# Reading a nanobody interface on a DUF4432 family protein

The surface this nanobody covers is a patchwork: a short helix, several neighboring loops and a few strand residues, mixing hydrophobic and polar side chains. It belongs to our target, a bacterial DUF4432 family protein. All structures and binding effects here come from computer prediction, not from laboratory measurement.

Target sequence: MPASPPAPSAFTRPWCPTPSRRWKARQFRSHENLSSAPMDLMYMCHVNFAYAEGARIVQPVPYTSEHVKVRTVVPGHVTPNPDYISLLETLARQPSAMEVLDEPKRYDPEQVFYINGLPADGEGLTHLMMQRREGDGFAISYSLSAFPKTVRWILVNGDSQVAAFALPSTCEPEGYLAEKAKNNVQRLSPGERRVFPVRLGYLDHTAADRFGARISAL

Starting nanobody: QVQLQESGGGLVQAGGSLRLSCAKSGRTSNNADMGWFRQAPGKEREFVAAITWLGGTRNYADSVKGRFTILRDKGMNTAYLQMNSLEPEDTAVYYCAAEYQGHGILFNVLFWGQGTQVTVSS

Modelled complex:
């Protein structure tokens, strides 16, 4: 048999968590190479939350162009217009404009951000939260060794109102060819299994304030 | 259904040149990144070069920089790999890849050709 394609990338289809009323929801995904050949792995954990107008995205890095980098390459499914291009330039220069979700029109069409330089706590976990105007929030925690990249995706149009404020990822969402060129494609040896744990959940106002203090102390 | 057909492989003496072509068919949109990989006997498949559909950014593996050039025609349905100063170590089956951005920002669809043999004799 002539050449097989390279081992397929495992870009997981979107999974929307059912929000828990308690912080302690844990999610585990594992990937196993059952073949006799090495397998390339690209995995993004799709943790999508409902867009909440007025919410603040609390993260353990400041809103600078170094730490919050908007994707400025217009993807093929997006029809650019002058307002969209102008907004990209603003977000590239002043990413603090996206810290509070107070202008839903910014996110039609979608906006993608790369969050860089996230710190880890003593257990190797990073922590982020979307705190709603009412004071409660949605939290996510994950291992930076399992997920060396963090992607933020926000889309608010007539059909979708999504704030994926932290998508734990092994690579950036620029495609296999681009990520391979950047050496961002992981590899599973034959028989290798790798586990990708993520913690997520809902926090009431008191718990959200406490979690926010934890994020600030990182 | 996207199909990729490589051509232009063959036998060449060290120091020579070849140009590989990859024609894609099946979709009319021009929003596919295109690239080349190769696999030598007993080795794993490795990245060679890629060109983005938007902006035309070209990327190369270190082992081929300065010797290989990836090109794309105006219709964006054909990618080329110009291979100059070929060495016996370049002997491999060369595979074309096309990657379409899927619907939504986080879904891409990757297609592969069947490969074309390049043999560089000393």
């Amino acid at each position: 048999m002539p050449a097989s394609p390279p081992a397929p990338s495992a870009f997981t289809r979107p999974w929307c968590p059912t929000p828990s009323r308690r912080w302690k929801a844990r999610q585990f995904r594992s990937h196993e190479n059952l073949s006799s050949a090495p397998m390339d792995l690209m995995y993004m954990c799709h943790v999508n939350f409902a867009y909440a107008e007025g919410a603040r995205i609390v993260q353990p890095v400041p809103y600078t162009s170094e730490h919050v980098k908007v994707r400025t390459v217009v993807p093929g499914h997006v029809t650019p217009n002058p307002d969209y291009i102008s907004l990209l330039e603003t977000l590239a220069r002043q990413p603090s404009a996206m810290e509070v979700l107070d202008e839903p029109k910014r996110y039609d069409p979608e906006q993608v951000f790369y969050i860089n330089g996230l710190p880890a706590d003593g257990e190797g976990l990073t922590h982020l939260m979307m705190q709603r105007r009412e004071g409660d929030g949605f939290a996510i925690s994950y291992s930076l060794s399992a997920f060396p990249k963090t992607v933020r995706w926000i889309l608010v149009n007539g059909d979708s109102q999504v704030a994926a404020f932290a998508l734990p990822s092994t690579c950036e969402p620029e495609g296999y060819l681009a990520e391979k060129a950047k050496n961002n494609v992981q590899r599973l040896s034959p028989g290798e299994r790798r586990v990708f744990p993520v913690r997520l959940g809902y926090l009431d106002h008191t718990a959200a304030d406490r979690f926010g203090a934890r994020i600030s102390a990182l | 259904q996207v199909q990729l057909q490589e051509s232009g492989g063959g036998l060449v003496q060290a120091g020579g040149s070849l140009r590989l072509s990859c024609a894609k068919s099946g979709r009319t949109s021009n929003n596919a990144d295109m690239g080349w990989f190769r696999q030598a006997p007993g080795k794993e498949r490795e990245f060679v070069a890629a060109i983005t559909w938007l902006g035309g950014t070209r990327n190369y593996a270190d082992s081929v920089k300065g010797r290989f050039t990836i090109l794309r025609d105006k219709g964006m349905n054909t990618a080329y790999l110009q291979m100059n100063s070929l060495e016996p170590e370049d002997t491999a089956v060369y595979y074309c890849a096309a990657e379409y951005q899927g619907h939504g920002i986080l879904f891409n669809v990757l297609f592969w050709g069947q490969g074309t043999q390049v043999t560089v004799s000393s």

Numbering runs sequentially along each chain, without an antibody scheme. Every mutation is in the binder, and each variant is compared with the parent sequence, the best design up to that point.

## F to L at position 107 and L to F at position 110

What happens when two CDR3 positions trade hydrophobic side chains?

Prediction: The swap is predicted to weaken binding. In the parent, F107 rests on target R13 and P14, and L110 on target Y176. The variant has no reliable pose, so we cannot tell which mutation matters.

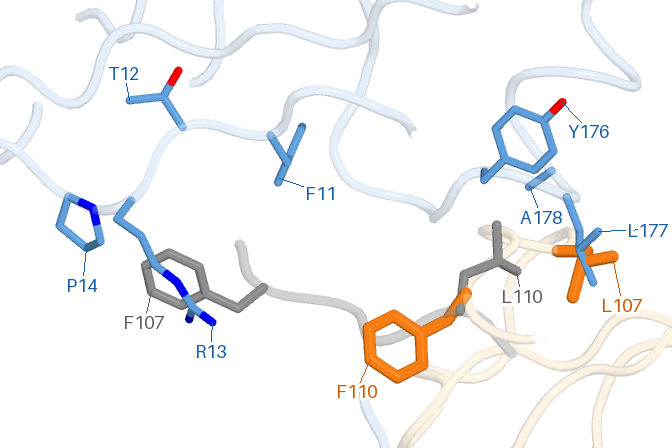
F to L at position 107 and L to F at position 110 with target R13, P14 and Y176; in all close-ups, old side chains are gray, new ones orange and target residues blue. Dashes in these pictures mark polar contacts in a single prediction; the text counts only contacts that most of the models share.

## I to S at position 105 and F to L at position 107

How does a small polar residue fare alongside leucine at 107?

Prediction: This variant is expected to be a weaker binder. Serine offers less nonpolar surface than I105, which lies against target W153, and the ring that meets target R13 and P14 is gone too. No dependable placement emerges, and neither mutation is isolated.

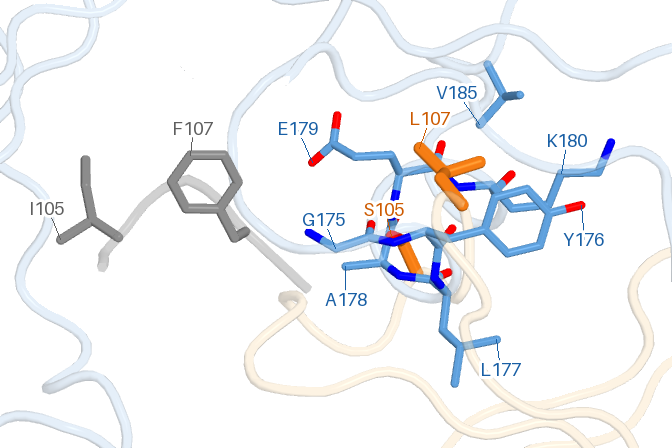
I to S at position 105 and F to L at position 107, with target Y176, L177 and K180.

## G to L at position 102

What does giving a CDR3 glycine a side chain do?

Prediction: It is predicted to stabilize the complex greatly. Glycine and leucine both only graze target H77, so direct contacts do not explain the gain. The binder's pose shifts, perhaps because leucine restricts the loop's flexibility. This variant becomes the parent sequence.

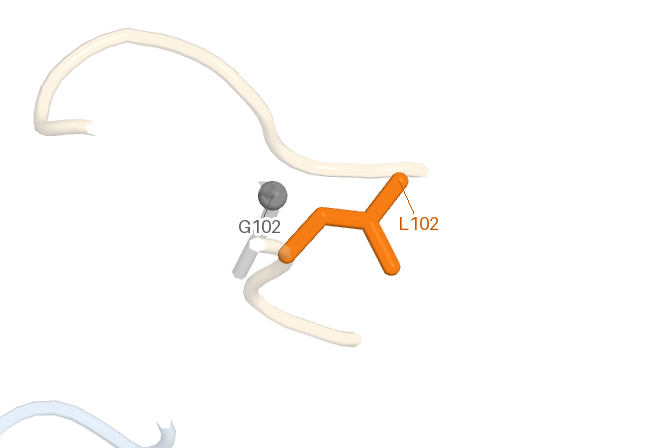
G to L at position 102, with no target residue near enough to be drawn.

## H to T at position 103 and N to L at position 108

Can CDR3 exchange a ring and an amide for threonine and leucine?

Prediction: The pair is predicted to be strongly deleterious. H103 sits against target H77, which threonine hardly reaches. L108 makes firmer contact with target G175 than asparagine does, while binder Q101 gains target H77 and binder L110 gains target L177. Losing the histidine ring may outweigh these additions, though the mutations are not separated.

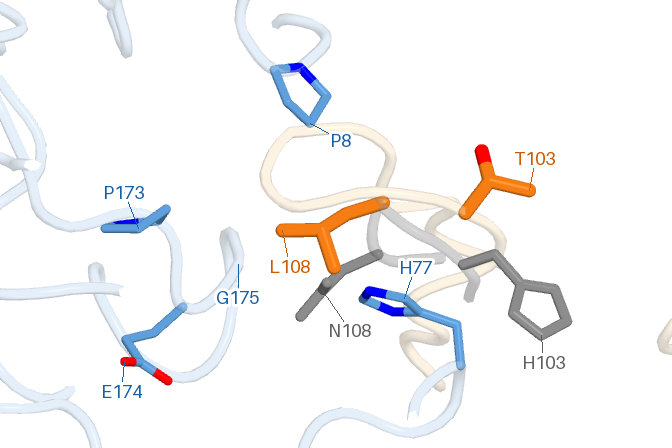
H to T at position 103 and N to L at position 108, with target H77, E174 and G175.

## G to N at position 104 and L to F at position 106

What follows from enlarging two nearby CDR3 residues?

Prediction: Together they are predicted to strengthen binding. L106 contacts target M44 and H46; phenylalanine keeps both and adds target W153 and L167. N104 brushes target H77, as glycine does, and also target E110. Elsewhere, binder L54 picks up target V73, and I105 picks up target V112. A broad ring filling a largely hydrophobic patch is a plausible cause, although N104 may contribute. Both mutations carry forward.

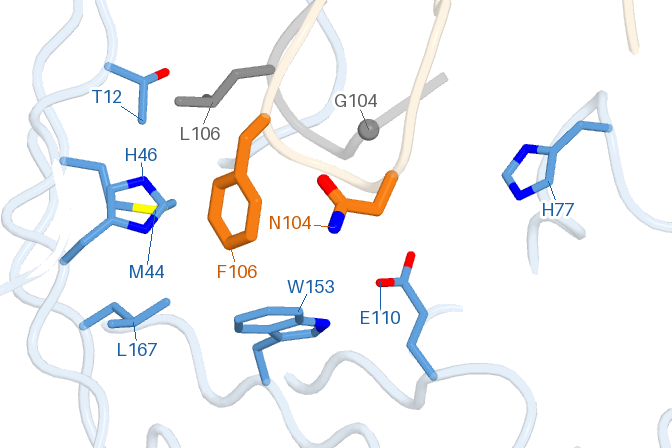
G to N at position 104 and L to F at position 106, with target M44, H46, W153 and L167.

## E to L at position 99 and F to N at position 106

Suppose one position turns nonpolar while another turns polar?

Prediction: A much weaker binder is expected, with no trustworthy pose. Binder E99 lies against target G175, Y176 and L177 and hydrogen-bonds to the backbone of the latter two, which a leucine side chain cannot do. Asparagine also removes the ring from the patch around target W153. Either loss could be responsible.

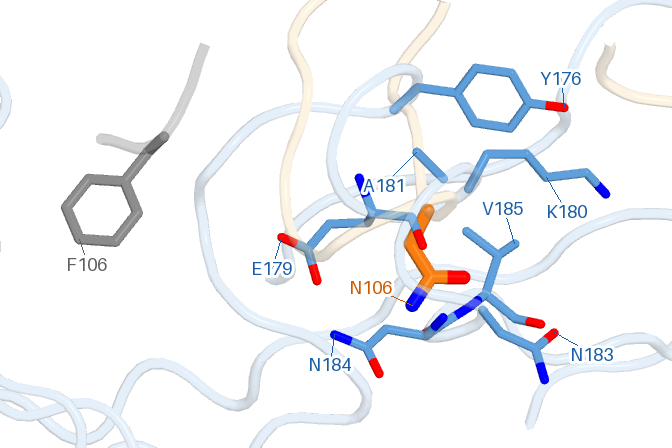
F to N at position 106, with target Y176, K180 and A181.

## E to T at position 99 and H to I at position 103

How do two beta-branched residues suit these sites?

Prediction: They are predicted to destabilize the complex severely, leaving its arrangement uncertain. Threonine can hydrogen-bond but may be too short to reach the target backbone as E99 does. H103 only skims target H77 in this parent, which points tentatively to position 99.

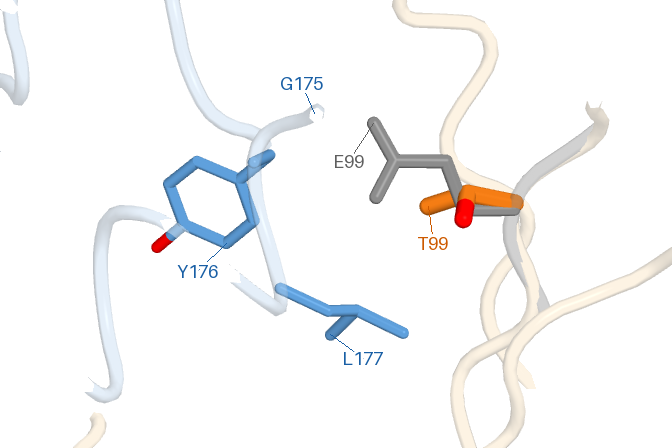
E to T at position 99, with target G175, Y176 and L177.

## N to M at position 59 and L to E at position 110

What comes of a methionine in CDR2 and an extra acid in CDR3?

Prediction: Binding is predicted to weaken sharply. In the parent, N59 touches target A181 and L110 touches target Y176, both on the helix. The variant cannot be placed reliably. Methionine might crowd the helix, or glutamate might pay a price for burying its charge.

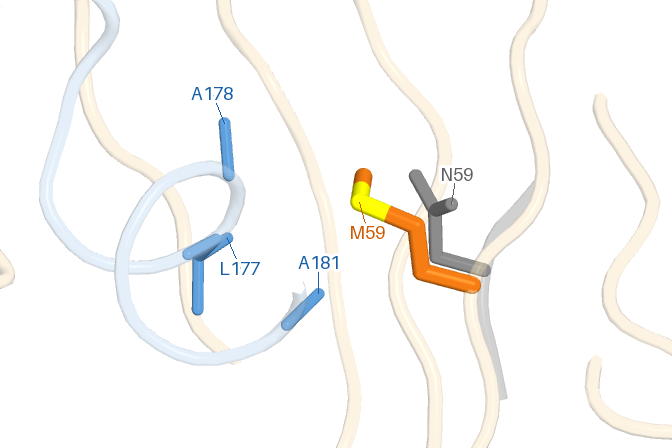
N to M at position 59, with target L177, A178 and A181.

## G to P at position 35 and L to Y at position 54

How does the binder respond to changes in CDR1 and CDR2?

Prediction: The combination is predicted to be highly deleterious. G35 lies at the fringe of target L177, and L54 rests on target V73. Proline could strain the binder's backbone, and tyrosine needs more room than leucine, but without a credible pose both ideas remain guesses.

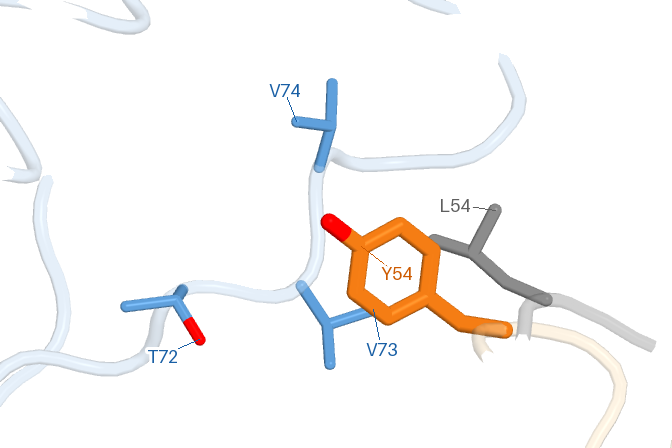
L to Y at position 54, with target T72, V73 and V74.

## E to N at position 99 and L to Y at position 110

Can an amide and an aromatic ring serve at these CDR3 positions?

Prediction: This variant is expected to be a far weaker binder and finds no convincing placement. Both parent residues contact target Y176. Asparagine lacks the reach and charge that E99 brings to the target backbone, while tyrosine may fit poorly in place of L110.

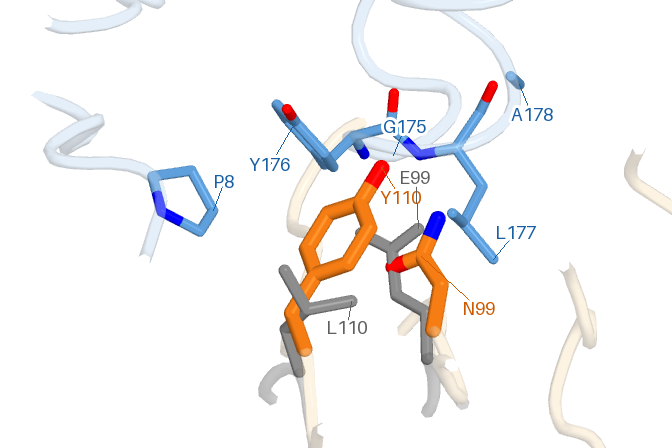
E to N at position 99 and L to Y at position 110, with target G175, Y176 and L177.

## N to R at position 104

What difference does a long, positive side chain make here?

Prediction: The mutation is predicted to be neutral. Like asparagine, arginine makes only glancing contact with target H77 and E110, and no salt bridge appears. A nearby opposite charge does not guarantee an interaction. The parent keeps N104.

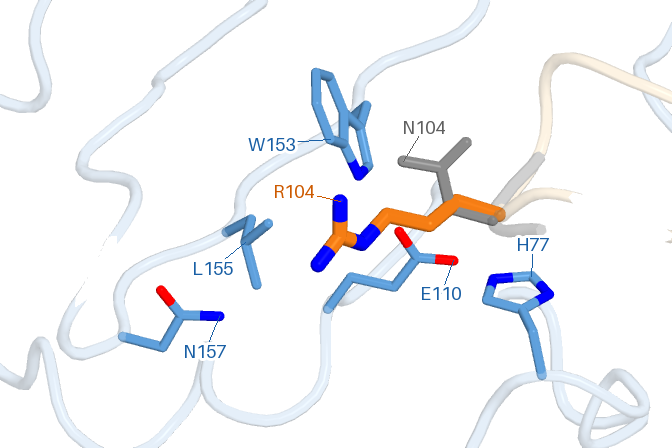
N to R at position 104, with target H77, E110 and W153.

## D to V at position 33 and I to K at position 105

What if CDR1 loses a charge and CDR3 gains one?

Prediction: The complex is predicted to be greatly destabilized, with no settled pose. D33 is only marginally in contact with target E174 and L177, whereas I105 nestles against target V112, W153 and P173. Lysine's charge may suit that nonpolar cluster badly, though valine could share the blame.

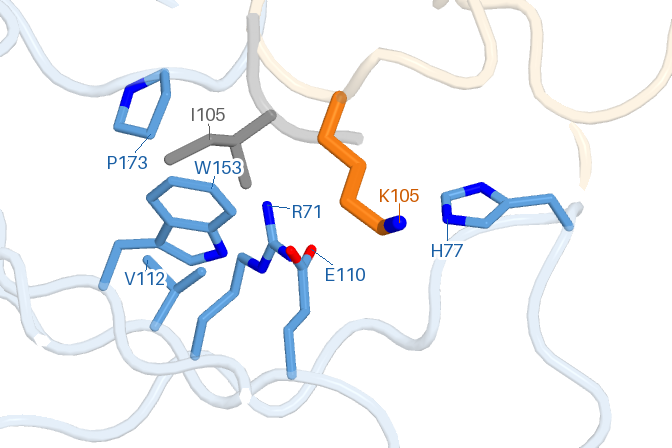
I to K at position 105, with target V112, W153 and P173.

## E to I at position 99

What does a nonpolar residue do here on its own?

Prediction: This single mutation is predicted to weaken binding drastically, and no reliable pose remains. E99 hydrogen-bonds to the backbone of target Y176 and L177 at the start of the helix. Exposed backbone NH groups at a helix start favor a negative acceptor, so glutamate probably acts as a cap. That reading also fits the variants carrying leucine, threonine and asparagine here.

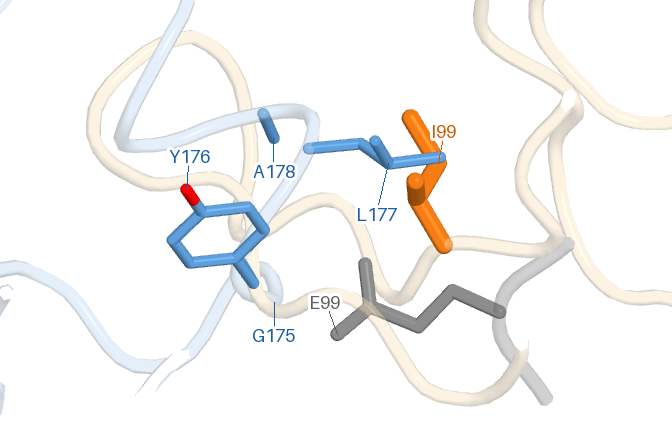
E to I at position 99, with target G175, Y176 and L177.

## M to L at position 34 and A to W at position 97

How does a conservative mutation fare when paired with a bulky one?

Prediction: The effect is predicted to be severely deleterious. M34 in CDR1 and A97 at the base of CDR3 have only slight contact with target L177, and the variant's placement is unresolved. Tryptophan may disrupt the binder's own packing, but the contacts cannot establish that.

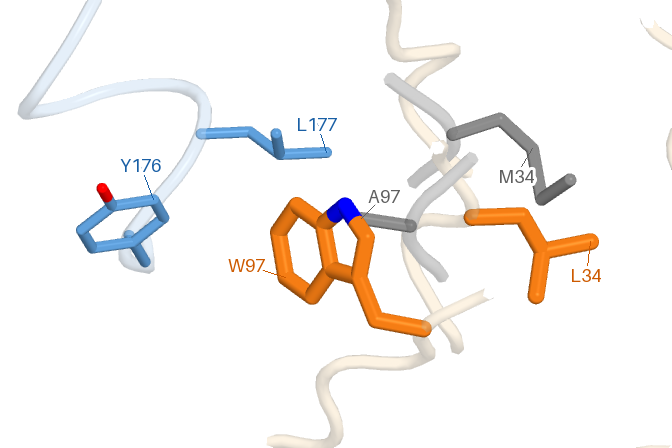
M to L at position 34 and A to W at position 97, with target Y176 and L177.

## I to A at position 105 and N to Y at position 108

What happens when one CDR3 side chain shrinks and another grows?

Prediction: Binding is predicted to stay about the same. Alanine gives up the packing of I105 against target V112, W153 and P173, but makes a backbone hydrogen bond with target E110. Where N108 only brushes target E174, G175 and Y176, tyrosine lies along target P173, E174 and G175 and hydrogen-bonds to the P173 backbone. Binder Q101 also gains target P75, and F106 gains target P173. Gains and losses may cancel, and the parent stays.

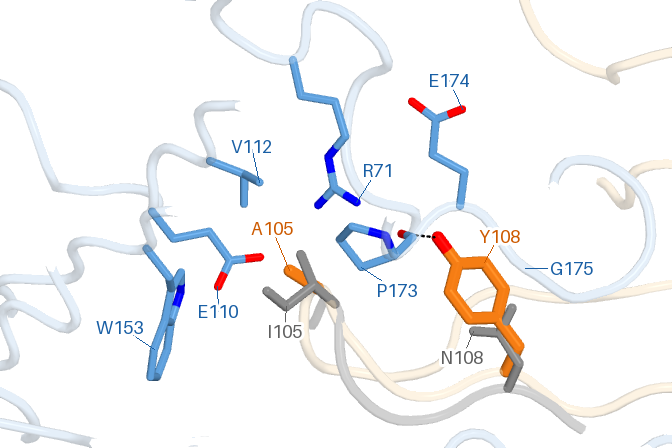
I to A at position 105 and N to Y at position 108, with target V112, W153, P173 and G175.

## G to M at position 35 and I to Y at position 105

How does the interface take added bulk in both CDR1 and CDR3?

Prediction: A far weaker binder is expected, without a dependable pose. Methionine needs space that G35, at the edge of target L177, does not. Tyrosine may be too large for the place I105 occupies among target V112, W153 and P173. Crowding at either site is possible.

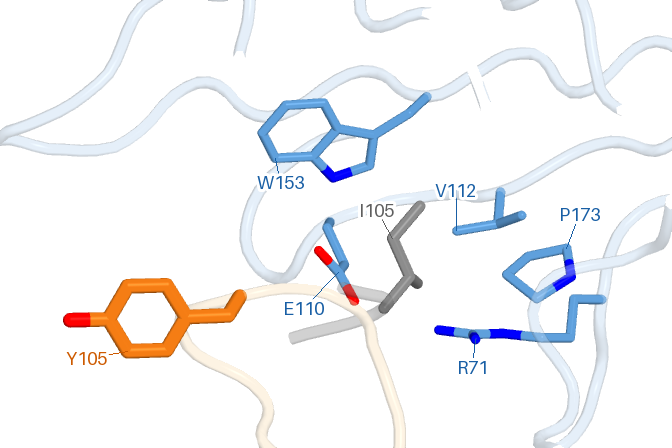
I to Y at position 105, with target V112, W153 and P173.

## G to R at position 55 and N to H at position 108

What do arginine in CDR2 and histidine in CDR3 bring?

Prediction: The pair is predicted to stabilize the complex. Position 55 has no consistent target contact before or after. H108 settles against target E174 and G175, which asparagine merely grazes. Binder F106 gains target P173, while L54 loses target V73. A flat ring may suit this loop, as tyrosine's contacts also suggest, but R55 could help indirectly. Both mutations join the parent sequence.

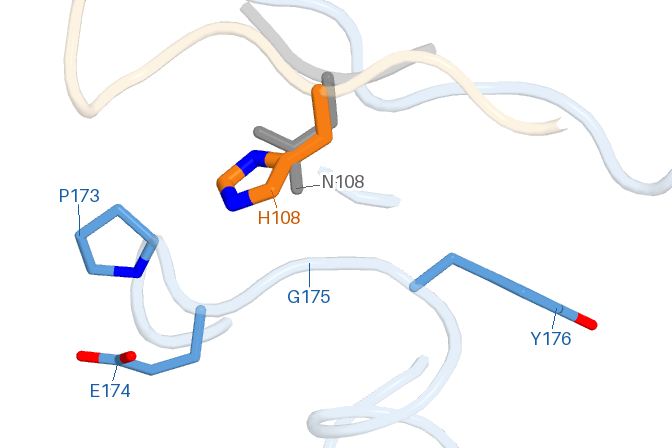
N to H at position 108, with target P173, E174 and G175.

## T to I at position 52 and I to P at position 105

What results from isoleucine in CDR2 and proline in CDR3?

Prediction: These mutations are predicted to weaken binding. I52 reaches target A178, whereas threonine has no lasting contact. However, I105 in this parent touches target R71, P75, E110, V112 and W153, and proline retains only E110 and W153. The lost packing, or proline's backbone constraint, may outweigh the new contact.

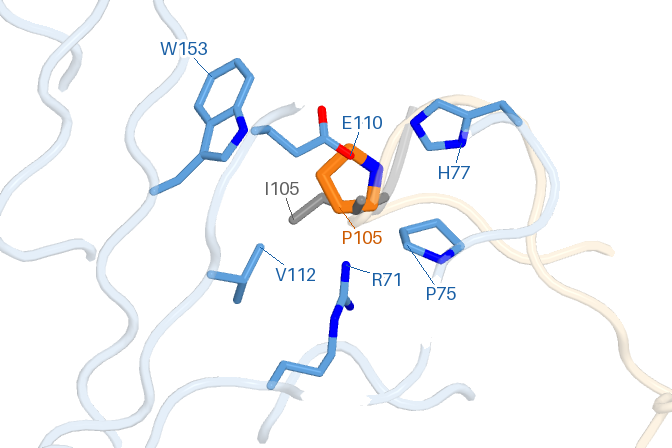
I to P at position 105, with target R71, P75, E110, V112 and W153.

## The resulting design

The best design carries G to R at position 55, G to L at position 102, G to N at position 104, L to F at position 106 and N to H at position 108. It is expected to be a much stronger binder than the starting nanobody, although confidence in its modelled interface is only moderate.

Final nanobody: QVQLQESGGGLVQAGGSLRLSCAKSGRTSNNADMGWFRQAPGKEREFVAAITWLRGTRNYADSVKGRFTILRDKGMNTAYLQMNSLEPEDTAVYYCAAEYQLHNIFFHVLFWGQGTQVTVSS

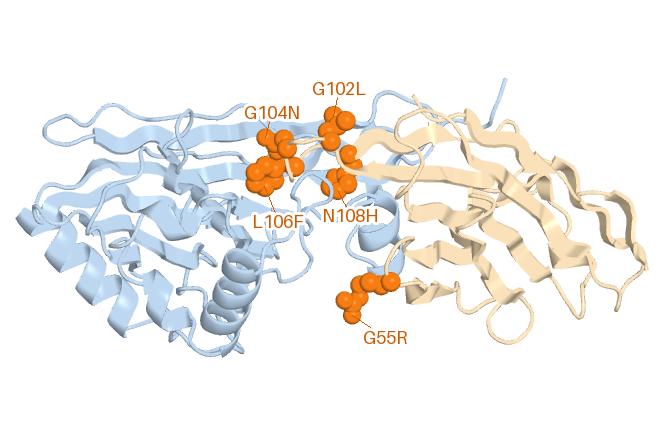
The whole final complex, with the target pale blue, the binder pale orange and side chains that differ from the start as orange spheres.

## What does this target want from a binder?

At the target helix, the predictions favor glutamate at binder position 99, hydrogen-bonding to the backbone of Y176 and L177. Binder F37, F47, N59 and L110 cover the helix around it, and binder E44 forms a salt bridge with target R187. Of these supporting residues, only N59 and L110 are varied here, always in pairs.

Around target W153, the predictions favor hydrophobic CDR3 residues: phenylalanine at 106 and isoleucine at 105, although alanine there is tolerated alongside Y108. They also favor a ring at 108 against target E174 and G175, and keeping binder H103 beside target H77. Leucine at 102 brings the largest predicted gain despite minimal contact, while 104 accepts asparagine or arginine.

The clearest thing to avoid is replacing E99. Paired mutations also argue, less conclusively, against charge at 105 or 110, large rings at those positions, a small polar residue at 106, and added bulk at 35 or 97.